Designing a minibinder against a Dabb family protein

The site on this Dabb family protein from Methylocystis mixes hydrophobic side chains with histidines, serines and charged groups. The chemical problem is to cover the nonpolar surface while giving buried polar groups new partners for the water they lose.

The target sequence: MAPNQSSGSRVTHVILVSFYSHVSQAVREETLFNFRRLGDDCGGLGAGILFWRADWNLDQRKNYHLIAVSVFENEDALRSYVAHPKHKGFASDLSKIADWVVGDIAVGLPVVDR

The starting binder, 89 residues long: GLPPEVRAEVRAMSPEERQALREVYHRLATAGYFLEPPSEEGLRLAAEARRSANGEEGRFLAMLDRLTPEERDALIAERNALDPEALYV

This is the structural model for those sequences.
Amino acid sequence: MAPNQSSGSRVTHVILVSFYSHVSQAVREETLFNFRRLGDDCGGLGAGILFWRADWNLDQRKNYHLIAVSVFENEDALRSYVAHPKHKGFASDLSKIADWVVGDIAVGLPVVDR
Amino acid sequence: GLPPEVRAEVRAMSPEERQALREVYHRLATAGYFLEPPSEEGLRLAAEARRSANGEEGRFLAMLDRLTPEERDALIAERNALDPEALYV
Repeated sequence: MAPNQSSGSRVTHVILVSFYSHVSQAVREETLFNFRRLGDDCGGLGAGILFWRADWNLDQRKNYHLIAVSVFENEDALRSYVAHPKHKGFASDLSKIADWVVGDIAVGLPVVDR
Repeated sequence: GLPPEVRAEVRAMSPEERQALREVYHRLATAGYFLEPPSEEGLRLAAEARRSANGEEGRFLAMLDRLTPEERDALIAERNALDPEALYV
């Protein structure tokens, strides 16, 4: 009776951000501050956002300056995040100062080795 | 404000064309094309856009070159208002 449920598949969501050359360091730092809060601003764990980290890229040779990695409990949680007003506001602001790429994979985080 | 004729042109584009316009702008702005003076990488990428096979990127670059920095910000805001589902971070 119960068919395949996509709701059981976690989504790992990865963002790499490339700021425009004219964007000041102060604006870049403000963006990282806001990006770190965005998961919680969109409801955090209660909204199915299981993991949220954003930070400077350790390797900036290819001009990707920020990386964000997040894990959503399922596709529905990701869709709710995308529709959230705080995400829309952040994405709108980011689109004025940066380009970015998105990667999504439908797997959970691996179990830690012993 | 975006000039009225540019606003009309943007609104006449398909969502795919507006996405392509945004991508041309982002690529050039990231490379430093809009700096004073433009970066070498920005100039190279602009030359590539002008040579694109179907002329689309060249048309978009010509539009961007007519705009002030503030007008380019308004252009991106107009595109974002028309195609909000394209915003995905």

All structures and binding outcomes here are computed predictions, untested by experiment. Each candidate carries two replacements in the template, the best design so far.

1. The binder's alanine 29 goes to methionine and asparagine 80 to glutamine. Ala29, in helix 2, lies against target Tyr20 and shares a backbone hydrogen bond with target Ser21; Asn80, in helix 5, hydrogen-bonds to target Ser95. If you make these replacements, predicted binding goes down, so the template stays. No reliable pose emerges, but longer side chains may fit these close contacts poorly.

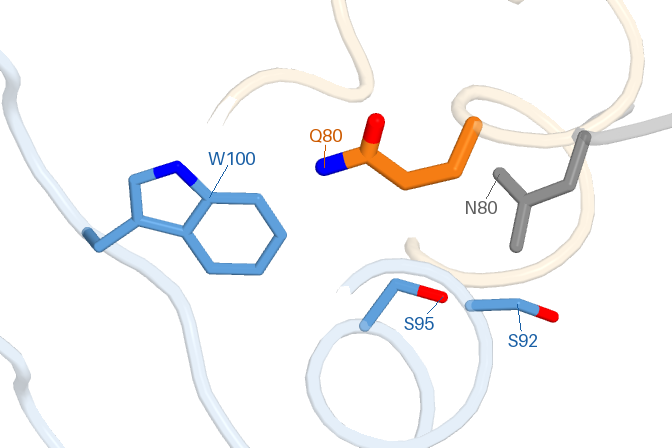
Asparagine 80 to glutamine near target Ser92, Ser95 and Trp100, with the old side chain gray, the new one orange and target residues blue. Only one of the repeated predictions is pictured each time, with dashes for its possible hydrogen bonds; only those that persist from model to model count as bonds in the text.

2. In the binder's terminal loop, tyrosine 88 goes to isoleucine and valine 89 to glutamine. Tyr88 touches target His13, Val82 and Val102 and hydrogen-bonds to Asp104; Val89 nestles among target Ile15, Phe35, Phe90, Ala91, Leu94 and Trp100. If the binder undergoes both changes, the complex is expected to form less readily. Its geometry is uncertain, though isoleucine lacks tyrosine's hydroxyl and glutamine is probably too polar for that pocket.

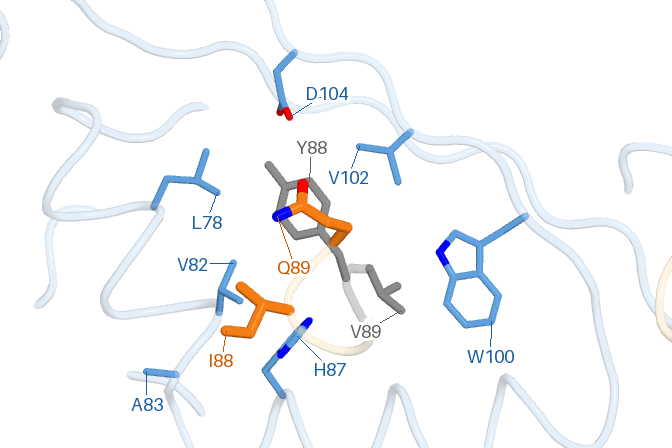
Valine 89 to glutamine and tyrosine 88 to isoleucine, with target Val82, Trp100, Val102 and Asp104.

3. This candidate takes alanine 29 to tryptophan and asparagine 80 to leucine, changing the partners of target Tyr20, Ser21 and Ser95. The predicted effect is weaker binding. The new contacts cannot be assigned; tryptophan may crowd the backbone pairing, and leucine's side chain cannot hydrogen-bond.

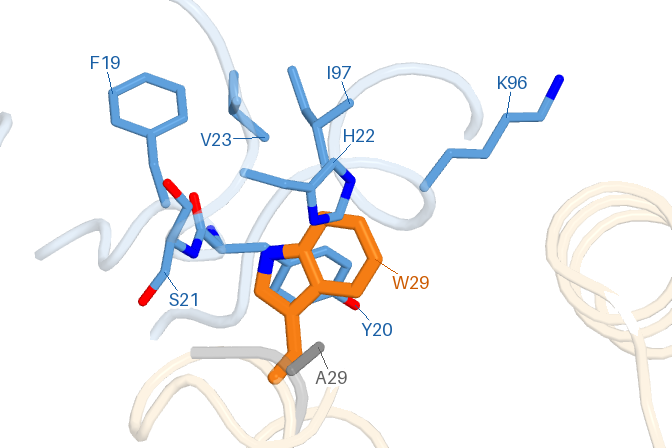
Alanine 29 to tryptophan, with target Tyr20, Ser21 and His22.

4. Tyrosine 25, which rests on target Tyr20 from helix 2, goes to alanine, and aspartate 73, which grazes target Lys96 from helix 5, to asparagine. Should the binder carry both, its modelled affinity falls. With no dependable structure, we can only infer a cost from losing the ring or a negative charge near lysine.

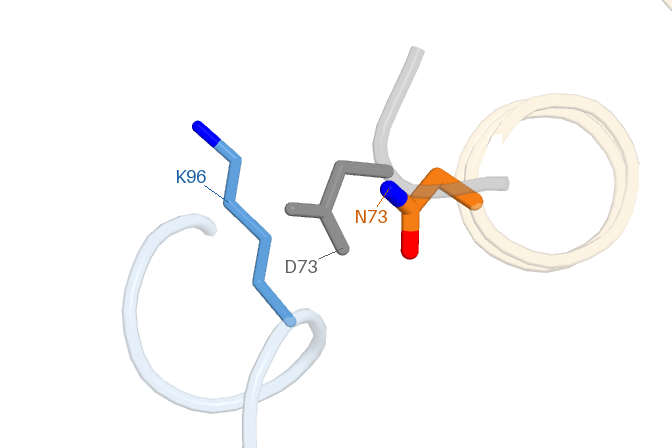
Aspartate 73 to asparagine, with target Lys96.

5. Histidine 26 goes to tyrosine and valine 89 to isoleucine. The binder's His26, in helix 2, hydrogen-bonds to target Tyr20 and touches target Asp99, while Val89 occupies the hydrophobic pocket. As a result of the pair, predicted affinity is lost. The binder's placement is unclear; both side chains grow, and either may exceed the available room.

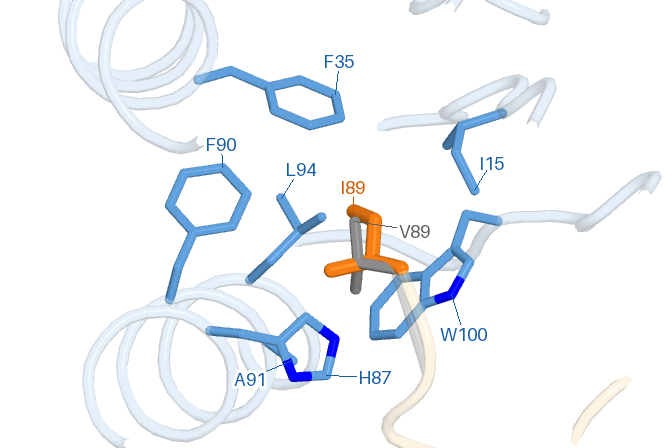
Valine 89 to isoleucine, with target Ile15, Phe35, Phe90 and Leu94.

6. Arginine 22, in helix 2 and just reaching target Trp100, goes to glutamine, and tyrosine 88, the partner of target Asp104, to leucine. Placed in the template, these replacements shift computed binding unfavorably. No trustworthy arrangement is found. Like isoleucine, leucine at 88 offers neither ring nor hydroxyl, which may account for the decline.

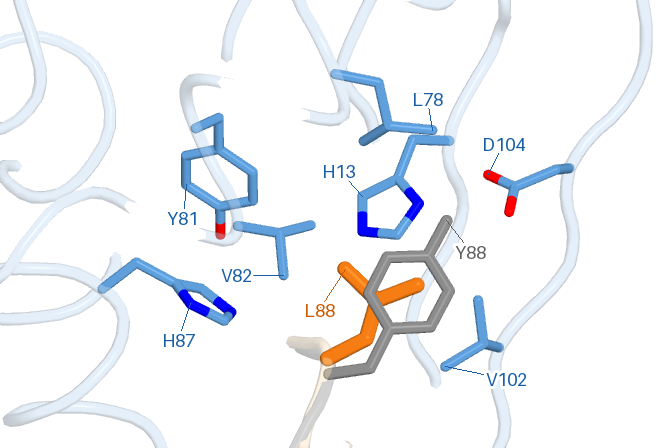
Tyrosine 88 to leucine, with target His13, Val82, Val102 and Asp104.

7. Isoleucine 76, which brushes target Ser95 from helix 5, goes to histidine, and the pocket-filling valine 89 to serine. If you make both changes, predicted binding goes down. The contacts are unresolved, but small, polar serine is plausibly a poor match for a pocket lined with hydrocarbon.

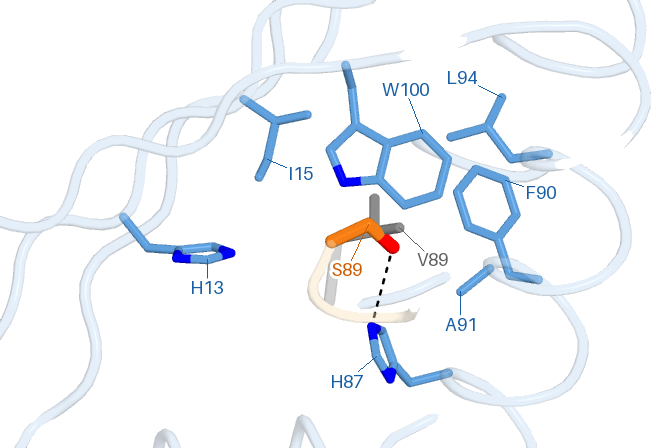
Valine 89 to serine, with target Ile15, Phe90, Leu94 and Trp100.

8. In helix 2, histidine 26 goes to lysine and threonine 30 to leucine. His26 contacts target Tyr20 and Asp99, and Thr30 makes a backbone hydrogen bond to target Ser21. With these replacements, the complex is expected to form far more readily, and this candidate becomes the template. Lys26 gives up the hydrogen bond to target Tyr20 but still lies against it, and forms a salt bridge with target Asp99. Leu30 keeps the backbone bond and adds packing against target Ser18 and Tyr20. Charge pairing and nonpolar burial may both help, though their shares cannot be separated.

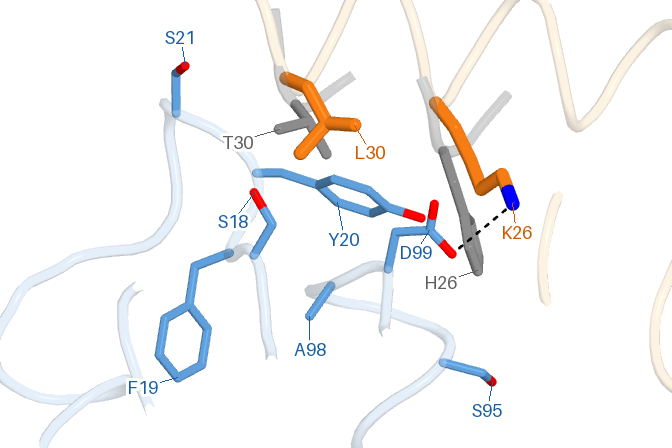
Threonine 30 to leucine and histidine 26 to lysine, with target Ser18, Tyr20, Ser21 and Asp99.

9. Alanine 29, close against target Tyr20 and Ser21, goes to lysine, and leucine 87, a loop residue touching target Ala91 and Ser92, to tyrosine. The predicted effect is much weaker binding. The pose is uncertain, but lysine, like methionine and tryptophan, may be too large for position 29.

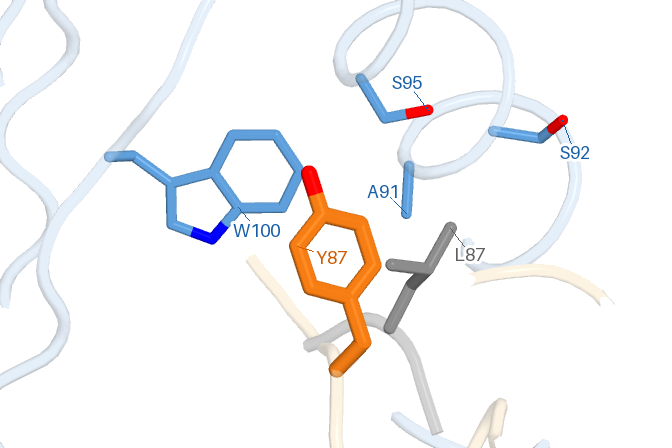
Leucine 87 to tyrosine, with target Ala91, Ser92, Ser95 and Trp100.

10. Here tyrosine 25 goes to tryptophan, as does tyrosine 88. The former leans on target Tyr20, and the latter bonds to target Asp104. Should the binder carry both, its computed affinity falls sharply. No clear binding mode results; the larger rings may not fit where tyrosine does.

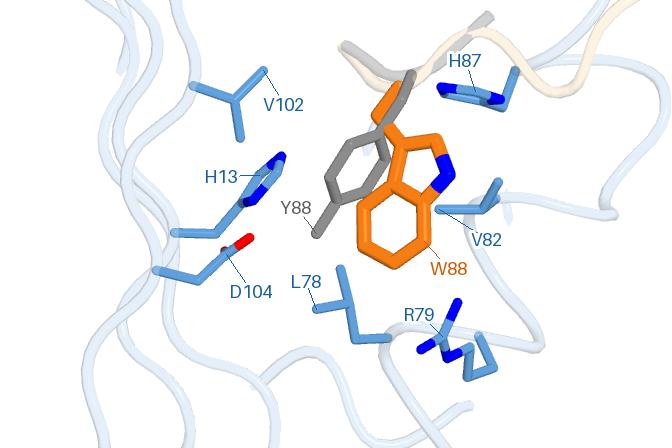
Tyrosine 88 to tryptophan, with target His13, Val82, Val102 and Asp104.

11. Tyrosine 25, beside target Tyr20, goes to lysine, and asparagine 80, bonded to target Ser95, to glutamine. As a result, much predicted affinity is lost. The new side chains cannot be located reliably. Lysine may substitute poorly for a ring, and glutamine may overshoot the serine.

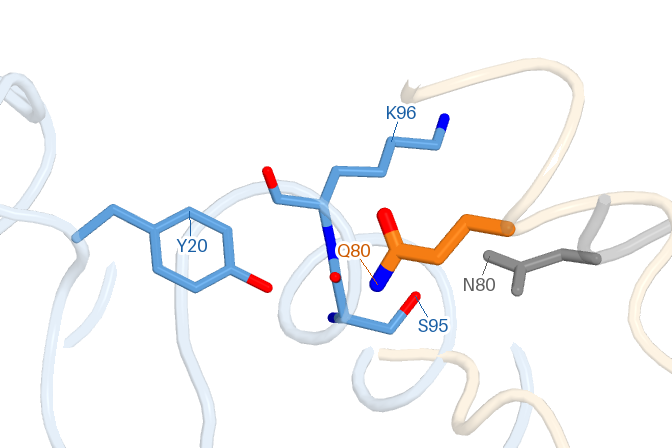
Asparagine 80 to glutamine, with target Tyr20, Ser95 and Lys96.

12. In helix 5, isoleucine 76 goes to valine and alanine 81 to glutamate. Ile76 only skims target Ser95, and Ala81 has no lasting target contact. Placed in the template, the pair shifts modelled binding very favorably and is carried forward. Val76 sits against target Ser95 and Lys96, while Glu81 finds no steady partner on the target. The binder's Arg22 gains hydrogen bonds to target Tyr20 and the Ser95 backbone, and its Ala29 loses a hydrogen bond to target Ser21 but keeps the backbone pairing. Perhaps the smaller valine lets the helices settle closer, although glutamate could help indirectly.

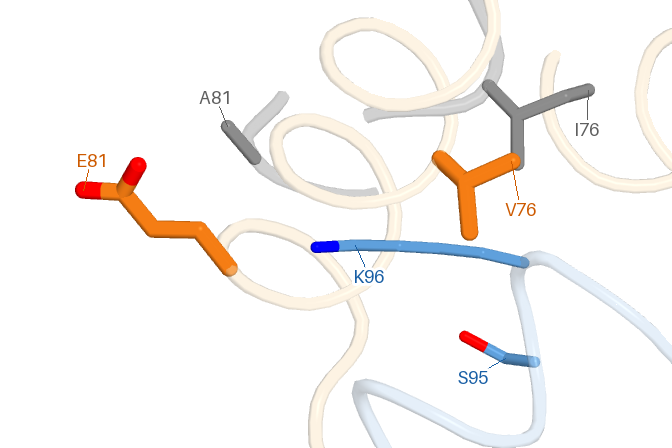
Isoleucine 76 to valine and alanine 81 to glutamate, with target Ser95 and Lys96.

13. Arginine 22 goes to phenylalanine and glutamate 71 to glutamine. Arg22 now bonds to target Tyr20 and Ser95, whereas Glu71, in helix 5, makes no persistent target contact. If you make these replacements, predicted binding goes up, and both enter the template. Neither new residue steadily touches the target, and the arginine's bonds are gone, though the binder's Gly32 gains a backbone hydrogen bond to target Ser21. The contacts do not readily explain the improvement.

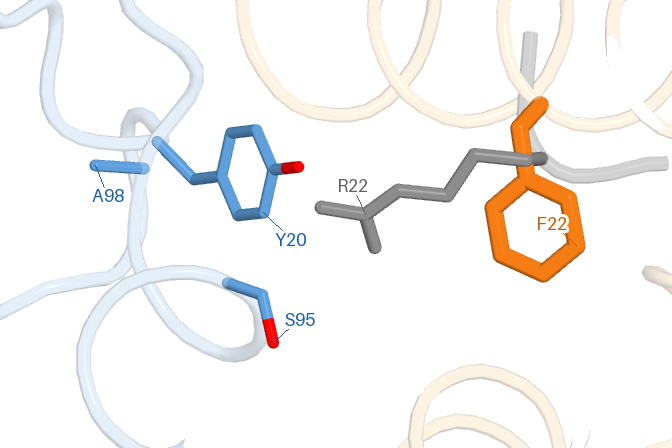
Arginine 22 to phenylalanine, with target Tyr20, Ser95 and Ala98.

14. Glycine 32, the loop residue bonded to target Ser21, goes to histidine, and arginine 79, lightly touching target Ser95 from helix 5, to tryptophan. If the binder undergoes both changes, the complex is expected to form far less readily. No convincing pose appears. The loop may need glycine's backbone freedom, or tryptophan may obstruct the helix's approach.

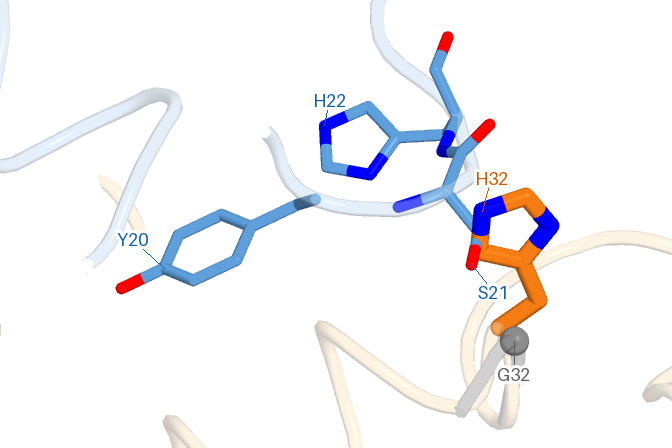
Glycine 32 to histidine, with target Tyr20, Ser21 and His22.

15. Tyrosine 25, against target Tyr20, goes to aspartate, and alanine 86, a loop residue grazing target Trp100, to threonine. The predicted effect is that binding gets much weaker. The structure is too uncertain to show why, but aspartate would put a short, charged group where an aromatic ring packs.

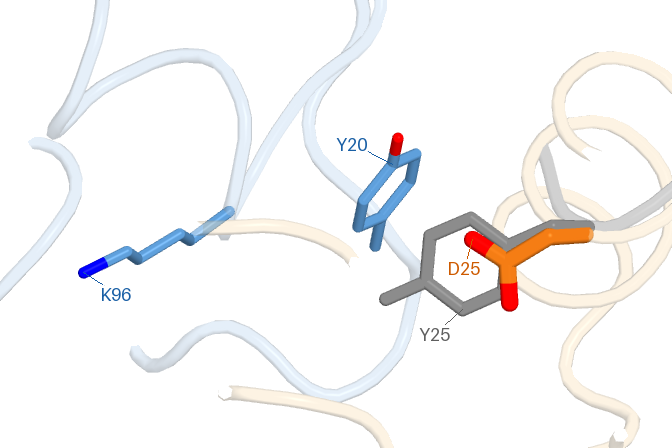
Tyrosine 25 to aspartate, with target Tyr20 and Lys96.

16. Leucine 30, covering target Ser18 and Tyr20, goes to glutamate, and tyrosine 88, among target His13, Val82 and Val102, to tryptophan. Should the binder carry these, its modelled affinity falls steeply. The contacts are undetermined; burying a carboxylate may be costly, and tryptophan may again be too bulky.

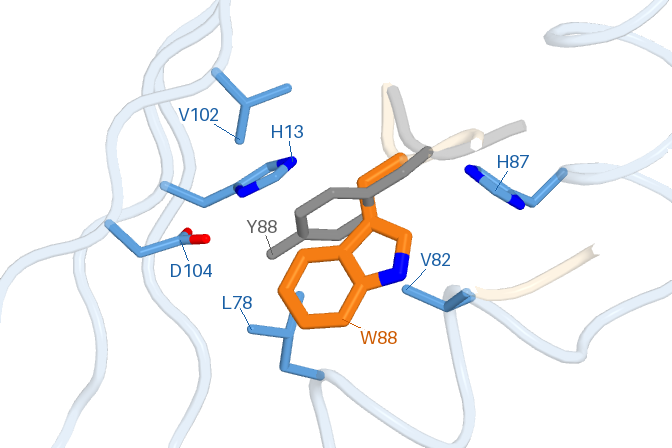
Tyrosine 88 to tryptophan, with target His13, Leu78, Val82 and Asp104.

17. Tyrosine 25 goes to phenylalanine and tyrosine 88 to glutamate, changing the partners of target Tyr20 and Asp104 respectively. The result is a large loss of predicted affinity. No pose can be trusted, but glutamate would remove the ring and could repel target Asp104. The milder change at position 25 cannot be judged separately.

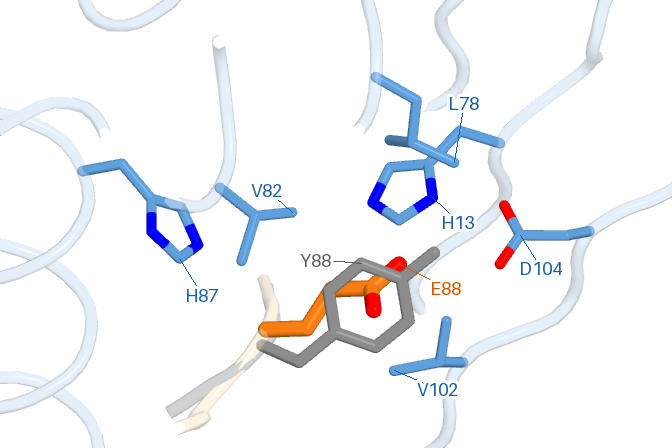
Tyrosine 88 to glutamate, with target His13, Val82, Val102 and Asp104.

The best design is candidate 13, predicted to bind far better than the start and with a confidently modelled interface. It carries Phe22, Lys26, Leu30, Gln71, Val76 and Glu81.

Its sequence: GLPPEVRAEVRAMSPEERQALFEVYKRLALAGYFLEPPSEEGLRLAAEARRSANGEEGRFLAMLDRLTPEQRDALVAERNELDPEALYV

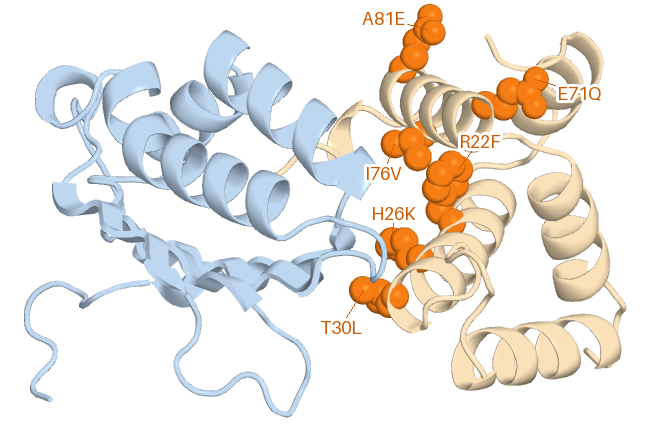
The final complex, with the target pale blue, the binder pale orange and side chains that differ from the start as orange spheres.

Because replacements come in pairs, preferences at single positions remain inferences. At the binder's tail, the predictions favor valine at 89, whose side chain fills the hydrophobic pocket while its backbone bonds to target His13, Tyr81 and His87. They favor tyrosine at 88, which both packs and hydrogen-bonds to target Asp104, and leucine at 87 against target Ala91.

Around target Tyr20 and Ser21, they favor tyrosine at 25, a small residue at 29, nonpolar leucine at 30 and glycine at 32, with a positive lysine at 26 to pair with target Asp99. Along target Ser95 and Lys96, they favor aspartate at 73, compact valine at 76 and the short amide of asparagine at 80. They argue against bulk at 29, charge at 25 or 30, and exchanging Tyr88 or Val89, even for similar side chains.